# Recognition of ribosome-binding factor A by an antibody Fv

An arginine projects from a loop of ribosome-binding factor A from Cytophagales and meets both chains of the antibody Fv considered here. Around it lie aliphatic loop residues, an aspartate and helices bearing further basic side chains. All structures and binding outcomes described below come from computational prediction, not measurement.

Target sequence: MTQSKRQIKFGKQIQKDLSEIFQKDPRHFFGNSLVTVTGVEMSPDLSFAKTYLSVFPIKDAEEVFYRLDDRKSEVRKLLGNKIGKQVRIIPELAFFHDDTEERASHMDRLIDSLDIPPAEENDEDE

Starting Fv: VH: QVQLQESGPGLVEPSGTLSLTCAVSGGSIIDYPNWTWVRQTPGTGLEWIGEIRPFGLISYNPSLKSRVTISVDKSKNQFSLKLSSVIAADTAAYYCARLPTSSTQRGYWGQGTLVTVSS VL: DIQMTQSPSSLSASVGDRVSITCRASQNIYAVLNWYQQKPGKAPKLLINAASTLQSGVPSRVSGSGSGTDFTLTISSLQSEDFATYYCQQGVFFPVTFGQGTKVEIK

Predicted complex (target, then binder):
Amino acid sequence: MTQSKRQIKFGKQIQKDLSEIFQKDPRHFFGNSLVTVTGVEMSPDLSFAKTYLSVFPIKDAEEVFYRLDDRKSEVRKLLGNKIGKQVRIIPELAFFHDDTEERASHMDRLIDSLDIPPAEENDEDE
Amino acid sequence: QVQLQESGPGLVEPSGTLSLTCAVSGGSIIDYPNWTWVRQTPGTGLEWIGEIRPFGLISYNPSLKSRVTISVDKSKNQFSLKLSSVIAADTAAYYCARLPTSSTQRGYWGQGTLVTVSS
Amino acid sequence: DIQMTQSPSSLSASVGDRVSITCRASQNIYAVLNWYQQKPGKAPKLLINAASTLQSGVPSRVSGSGSGTDFTLTISSLQSEDFATYYCQQGVFFPVTFGQGTKVEIK
């Protein structure tokens, strides 16, 4: 928790607004994949929003991010229209795969590999 | 290098319309958002009038919103200010500018032009 | 509207002095604070954007710091060309607002 309380709150509002934008036309933005906005991290000057997405099925993630990169300006325009009466800053967007489940699985495999050398063996392994 | 230059009449009659144009050179007005009008008097200091924002959005100072119009001429790479129903208090130095919204953006100001509302 | 309050309103200092000007916002503006220098008869000149990012051509003796509501412009060793009025400006919320200015006079 290295961001200020208000910076985190701003990021959560952007997350809600982006989720609503995508929800209105998910096929346009994601194709046939199921995609969820899982988090938004704001830069200190609010000029940049790191937007984290989970994708199902996971094999479709590259296609989803290709589609979103192609539509990034459109998404930012929709966001600006949604937030823009009182807030001057319309953040630039970057989209990142939230691979939390995949990272958790990788960490489990790493922990298992470290445990193997002291034991023996046969704890296997997964 | 981007440069800004204001032009327009320096004298406007009360109840008339103040009309200024900012010519932008050295960069495309489409590529650099947040083109701004600001005015200054010794008594009121610097006052933001309004600006052209990304995606064609335009925002105005609520104190002036009923009387102000900002517009863009993309083909001439210019943006303009009209302020209607002027009064003596509208006498000021008027600047066109780009006011940055991020740490990676550069700011620019025109040289300014004095507009006097004669009574 | 967000009020931007500068302190002091004016100051006198000698060449070589360290000078600090503060700017306080009436609510959180994150790091979205610009500093401008204005000399008589001239347009304002952007010195610093995003609270601390120095503009090209601005001497390194000029610096900015702060976030949230409290911001500081510092000139570490005042030179004769630093005689001017300085303004802060918030850029997060409409309407965009400026501080009232700080006049720096050379003694």

Numbering runs sequentially along each chain, without an antibody numbering scheme. Binder residues are marked heavy or light; the others belong to the target. The central arginine, Arg88, initially forms a salt bridge with heavy Glu51 and hydrogen bonds with the backbone of both CDR3 loops. Each variant is compared with the parent sequence, the best design up to that point.

## 1. Light V92R

After light V92R, predicted affinity for the target is far lower. In the parent sequence, light Val92 of CDR-L3 shares a main-chain hydrogen bond with Arg88. The variant cannot be placed reliably on the target, so its contacts are unknown, but a long cation is plausibly unwelcome so near the target's own arginine.

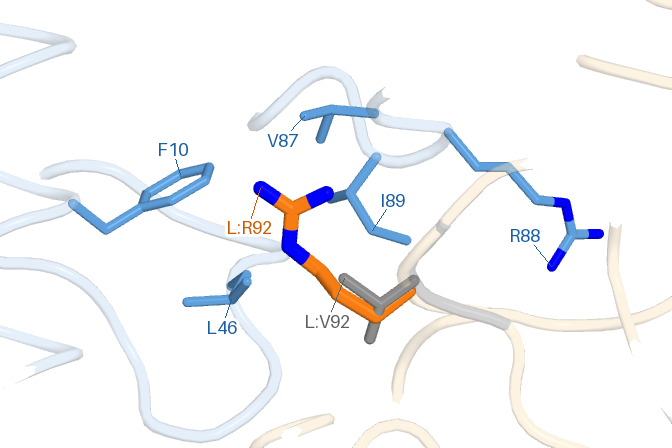
Light V92R overlaid on the parent's pose, with the old side chain gray, the new one orange, and target Phe10, Leu46, Val87, Arg88 and Ile89 blue. These views use one predicted model apiece and draw its polar contacts as dashes; the description keeps to bonds found in a majority of the models.

## 2. Heavy P54F

The binder with heavy P54F is predicted to be weaker than the parent sequence. Heavy Pro54, in CDR-H2, rests against Ile90, whereas the phenylalanine variant has no well-defined binding arrangement. The ring may be too bulky for this position, and proline stays.

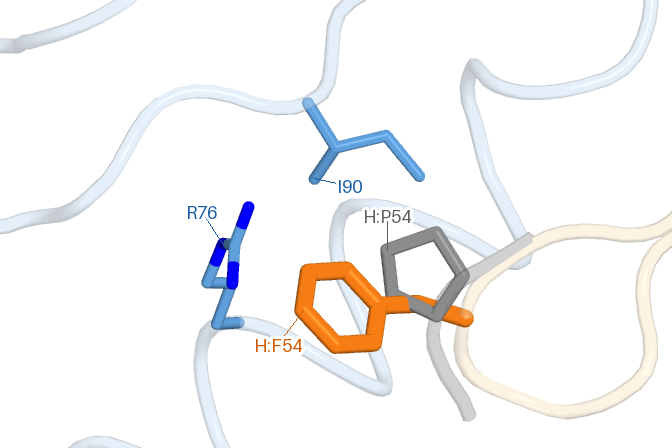
Heavy P54F beside target Arg76 and Ile90.

## 3. Heavy P54E

Heavy P54E, compared with the parent sequence, is predicted to enhance affinity. Glutamate exchanges the proline's contact with Ile90 for a salt bridge to helical Arg76. Elsewhere, light Val32 replaces heavy Thr101 against Ile89, and light Phe94 loses its main-chain hydrogen bond with Gln86. Charge pairing appears to outweigh the losses, and the mutation is carried forward.

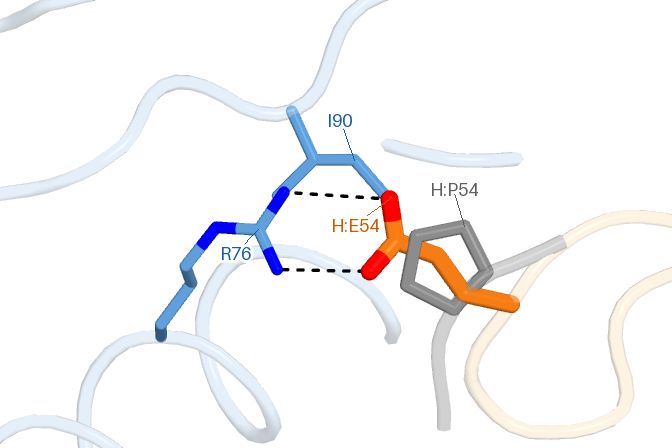
Heavy P54E beside target Arg76 and Ile90.

## 4. Light A31I

Against the parent sequence, light A31I is predicted to make a better binder. Light Ala31 of CDR-L1 touches Pro44 and shares a main-chain hydrogen bond with it. Isoleucine gives up that bond but lies across both Pro44 and Asp45, suggesting that broader coverage of this loop is worth more. The mutation is retained.

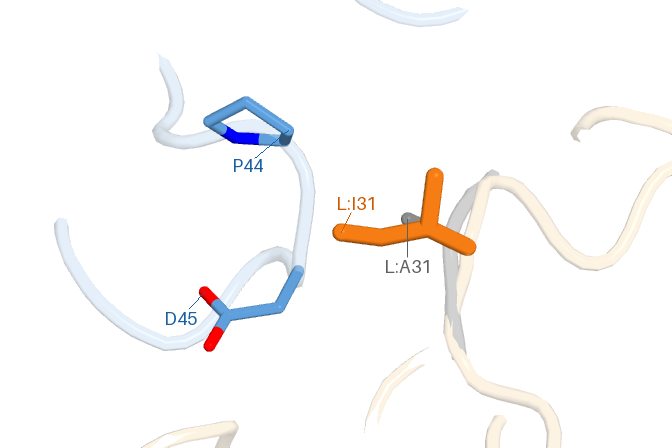
Light A31I with target Pro44 and Asp45.

## 5. Heavy P100R and light N28L

Together, the heavy P100R and light N28L substitutions reduce predicted affinity. Heavy position 100, in CDR-H3, only grazes Arg88 as either residue, and light Leu28 in CDR-L1 meets Arg6 as asparagine does. However, heavy Arg53 loses its hydrogen bond to the Arg88 backbone, and heavy Ser103 no longer bonds to Asp45. These indirect losses may explain the decline, although neither mutation can be singled out. Both are discarded.

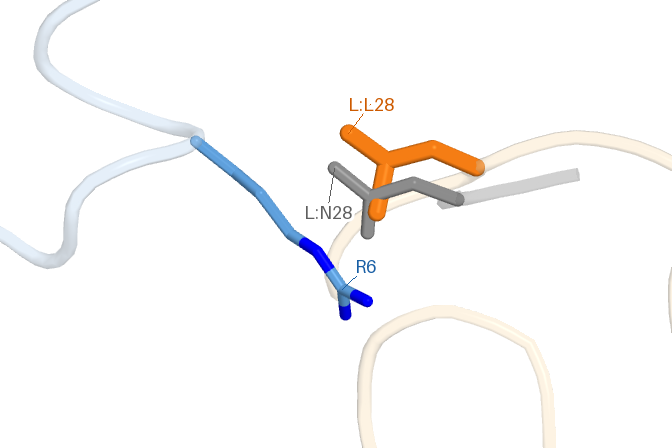
Light N28L with target Arg6.

## 6. Light V92I

After light V92I, computed affinity is about the same. Isoleucine keeps the main-chain hydrogen bond with Arg88 and also reaches Leu46. The position evidently accommodates a slightly larger aliphatic group, but the added contact brings no clear benefit, and valine remains.

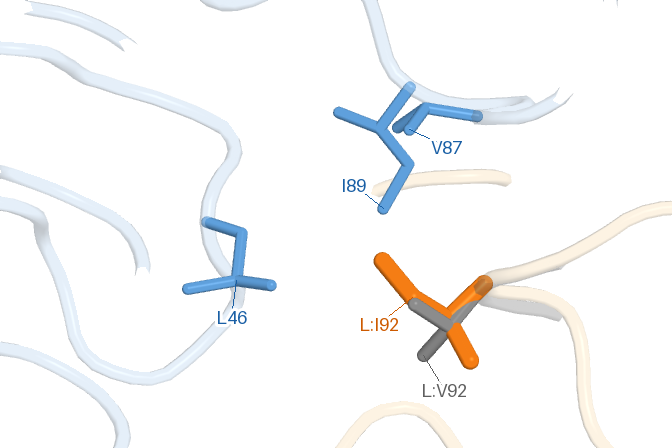
Light V92I among target Leu46, Val87 and Ile89.

## 7. Heavy P100L, light F93Y and light F94W

The binder with heavy P100L, light F93Y and light F94W is predicted to be comparable to the parent sequence. The backbone of heavy Leu100 bonds to Arg88, while light Tyr93 preserves the CDR-L3 contact with Val87. Light Trp94 keeps the phenylalanine's interactions, adding packing against Gln86 and hydrogen bonds to the backbone of Gly84 and Val87.

Meanwhile, heavy Arg53 loses its bonds to the Val87 and Arg88 backbone, and heavy Glu51 its packing against Arg88. Gains and losses on the same stretch of target seem to cancel, and none of the mutations is kept.

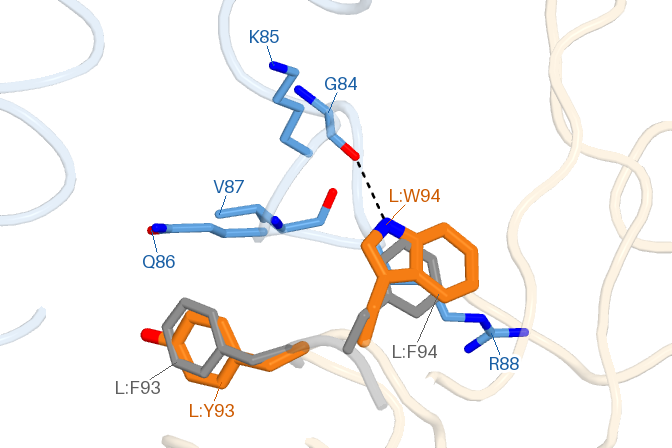
Light F94W and F93Y along target Gly84 to Arg88.

## 8. Light F93M

Light F93M, compared with the parent sequence, is predicted to preserve affinity. Methionine covers Val87 as phenylalanine does and extends to Gln86, but packing is lost between heavy Glu51 and Arg88 and between light Tyr30 and Gln7. An aromatic ring appears dispensable here, though the parent sequence stands.

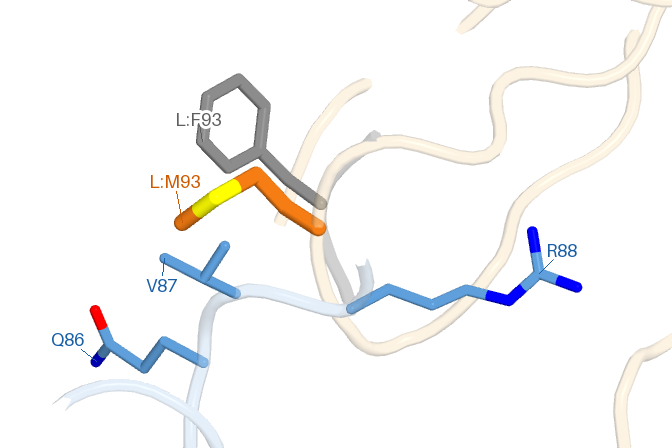
Light F93M beside target Gln86, Val87 and Arg88.

## 9. Heavy E54D and light N28W

Against the parent sequence, heavy E54D with light N28W is expected to yield a better binder. The shorter aspartate maintains the salt bridge to Arg76, and tryptophan takes over the contact with Arg6. Heavy Leu57 also comes to rest on Gly80. An indole offers arginine a broad, electron-rich face, a possible source of the gain, but this variant alone cannot divide the credit. Both mutations are adopted.

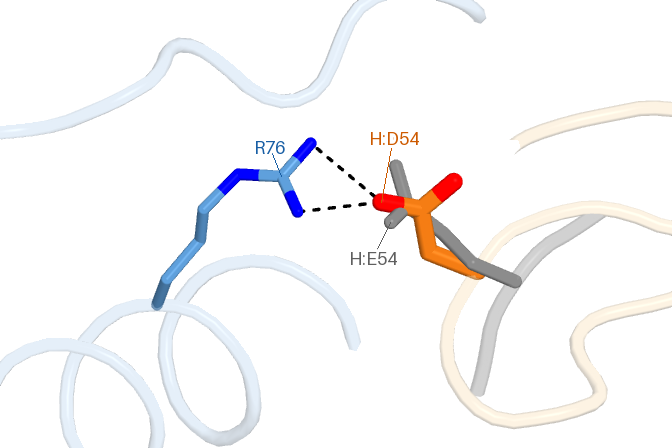
Heavy E54D with target Arg76.

## 10. Heavy Y32Q, heavy L99Q and light F94L

The heavy Y32Q, heavy L99Q and light F94L substitutions jointly enhance predicted affinity. Heavy position 32, in CDR-H1, makes no persistent target contact before or after, and heavy position 99 bonds to Arg88 through its backbone in both forms. Light Leu94 retains the main-chain bond with Gln86 and the packing against Arg88, but releases Val87.

The backbone of heavy Pro100 gains a hydrogen bond to Arg88, while heavy Glu51, Phe55 and Leu57 lose packing against Arg88, Ile90 and Gly80, respectively. These contacts do not readily explain the improvement. All three mutations enter the parent sequence.

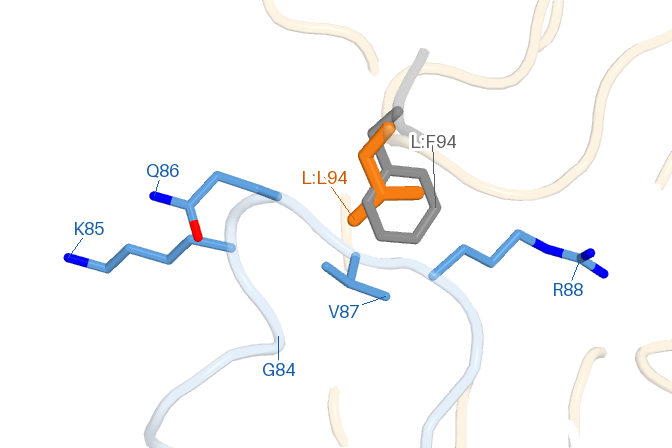
Light F94L along target Gly84 to Arg88.

## 11. Heavy D54Y

After heavy D54Y, modelled affinity is much lower. Tyrosine lies against Arg76 and hydrogen bonds to it, but cannot reproduce the aspartate's salt bridge. Heavy Pro100 also loses its bond to Arg88, and new contacts of heavy Phe55 with Ser73 and light Val96 with Arg88 fail to compensate. Together with the earlier phenylalanine variant, this suggests a preference for negative charge over aromatic bulk. Aspartate stays.

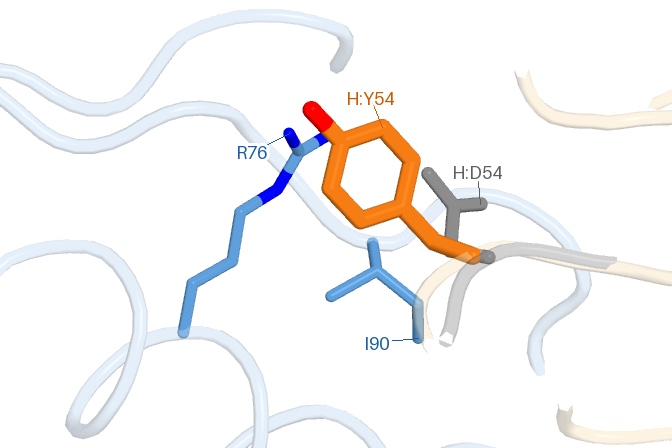
Heavy D54Y beside target Arg76 and Ile90.

## 12. Light W28N

The binder with light W28N is predicted to be weaker than the parent sequence. This reversion isolates the tryptophan and supports keeping it. Both side chains touch Arg6, so the advantage probably lies in the quality of that contact, perhaps through a cation–π interaction. Whether heavy E54D also helps remains unresolved.

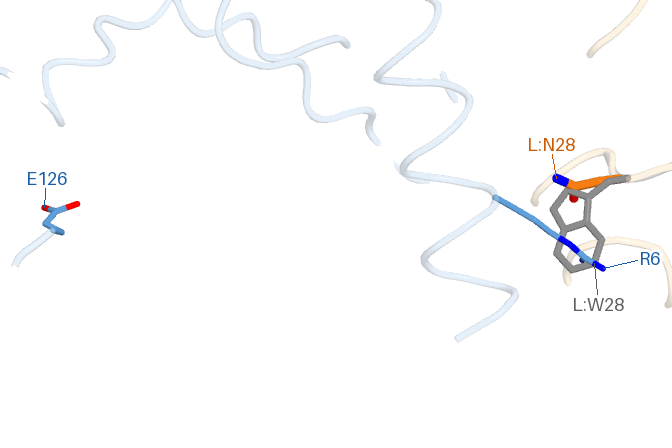
Light W28N with target Arg6 and Glu126.

## 13. Heavy F55E and light W28D

Heavy F55E with light W28D, compared with the parent sequence, is predicted to reduce affinity. Heavy Phe55 lies across Arg76 and Lys77; glutamate keeps the Lys77 contact but engages Arg76 through a salt bridge. Light Asp28 still touches Arg6 and now forms a salt bridge with it.

Heavy Asp54 presses against Arg76 and comes close to the like-charged Glu92. That repulsion, the cost of desolvating carboxylates and the loss of aromatic surface could each outweigh the new ion pairs. Neither mutation is retained.

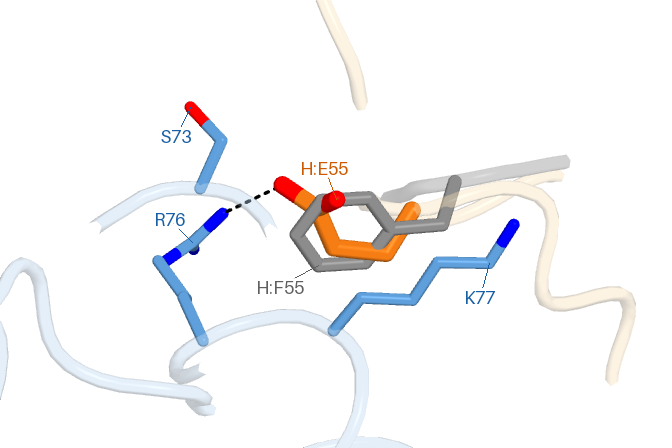
Heavy F55E beside target Ser73, Arg76 and Lys77.

## 14. Heavy R53Q, F55Q and T101E

Against the parent sequence, heavy R53Q, F55Q and T101E are predicted to leave a far poorer binder. Heavy Arg53 bonds to the backbone of Gly84, Val87 and Arg88 and lies against Gly84 and Arg88; glutamine preserves only the bond to Arg88. Heavy Gln55 touches Lys77 but no longer Arg76.

Heavy Glu101 forms a salt bridge to Arg76, where threonine only skims the target, and heavy Asp54 again approaches Glu92. The depleted hydrogen-bond network is a plausible cause, although the mutations are not separated. The set is discarded.

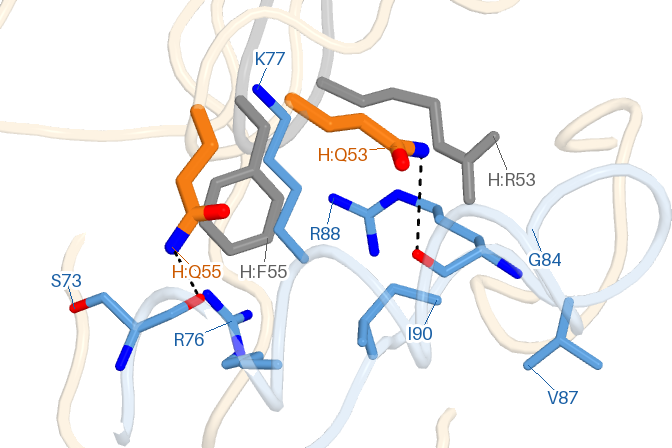
Heavy R53Q and F55Q with target Ser73, Arg76, Lys77, Gly84, Val87, Arg88 and Ile90.

## 15. Light V92I

The light V92I substitution, now in a different background, is again about neutral for predicted affinity. The main-chain bond with Arg88 persists, isoleucine touches Leu46 and Ile89, and heavy Thr101 also meets Ile89. The extra nonpolar contact yields no evident advantage, so valine is kept.

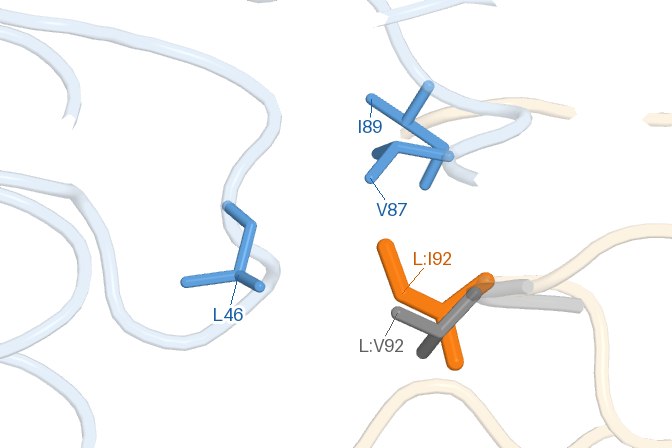
Light V92I among target Leu46, Val87 and Ile89.

## The resulting design and the preferences of the site

The best design overall is variant 10, which carries heavy Y32Q, P54D and L99Q with light N28W, A31I and F94L. It is predicted to bind far better than the starting Fv, and its interface is modelled with confidence.

Final Fv: VH: QVQLQESGPGLVEPSGTLSLTCAVSGGSIIDQPNWTWVRQTPGTGLEWIGEIRDFGLISYNPSLKSRVTISVDKSKNQFSLKLSSVIAADTAAYYCARQPTSSTQRGYWGQGTLVTVSS VL: DIQMTQSPSSLSASVGDRVSITCRASQWIYIVLNWYQQKPGKAPKLLINAASTLQSGVPSRVSGSGSGTDFTLTISSLQSEDFATYYCQQGVFLPVTFGQGTKVEIK

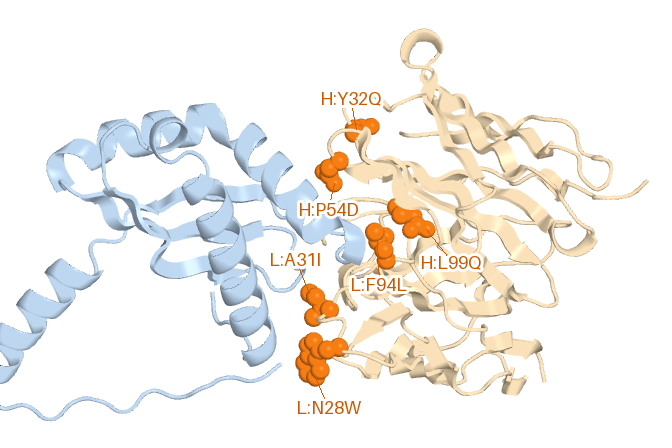
The final complex, with the target pale blue, the binder pale orange and side chains that differ from the start as orange spheres.

The predictions favor a binder that surrounds Arg88, with a carboxylate at heavy 51 and backbone hydrogen bonds from heavy 99 and 100 and light 91 and 92. Heavy Arg53 holds the adjoining target backbone, and heavy Ser103 bonds to Asp45. The best-supported side-chain preferences are an acid at heavy 54 for Arg76, tryptophan at light 28 for Arg6, and isoleucine at light 31 for Pro44 and Asp45. Light 92 accepts valine or isoleucine, and light 93 phenylalanine or methionine. Support for heavy Arg53, heavy Phe55 and light Leu94 comes only from combined mutations.

The predictions disfavor arginine at light 92 and aromatic rings at heavy 54. They also caution against answering every basic target residue with an acid: replacing the aromatics at heavy 55 and light 28 together creates salt bridges yet weakens computed binding.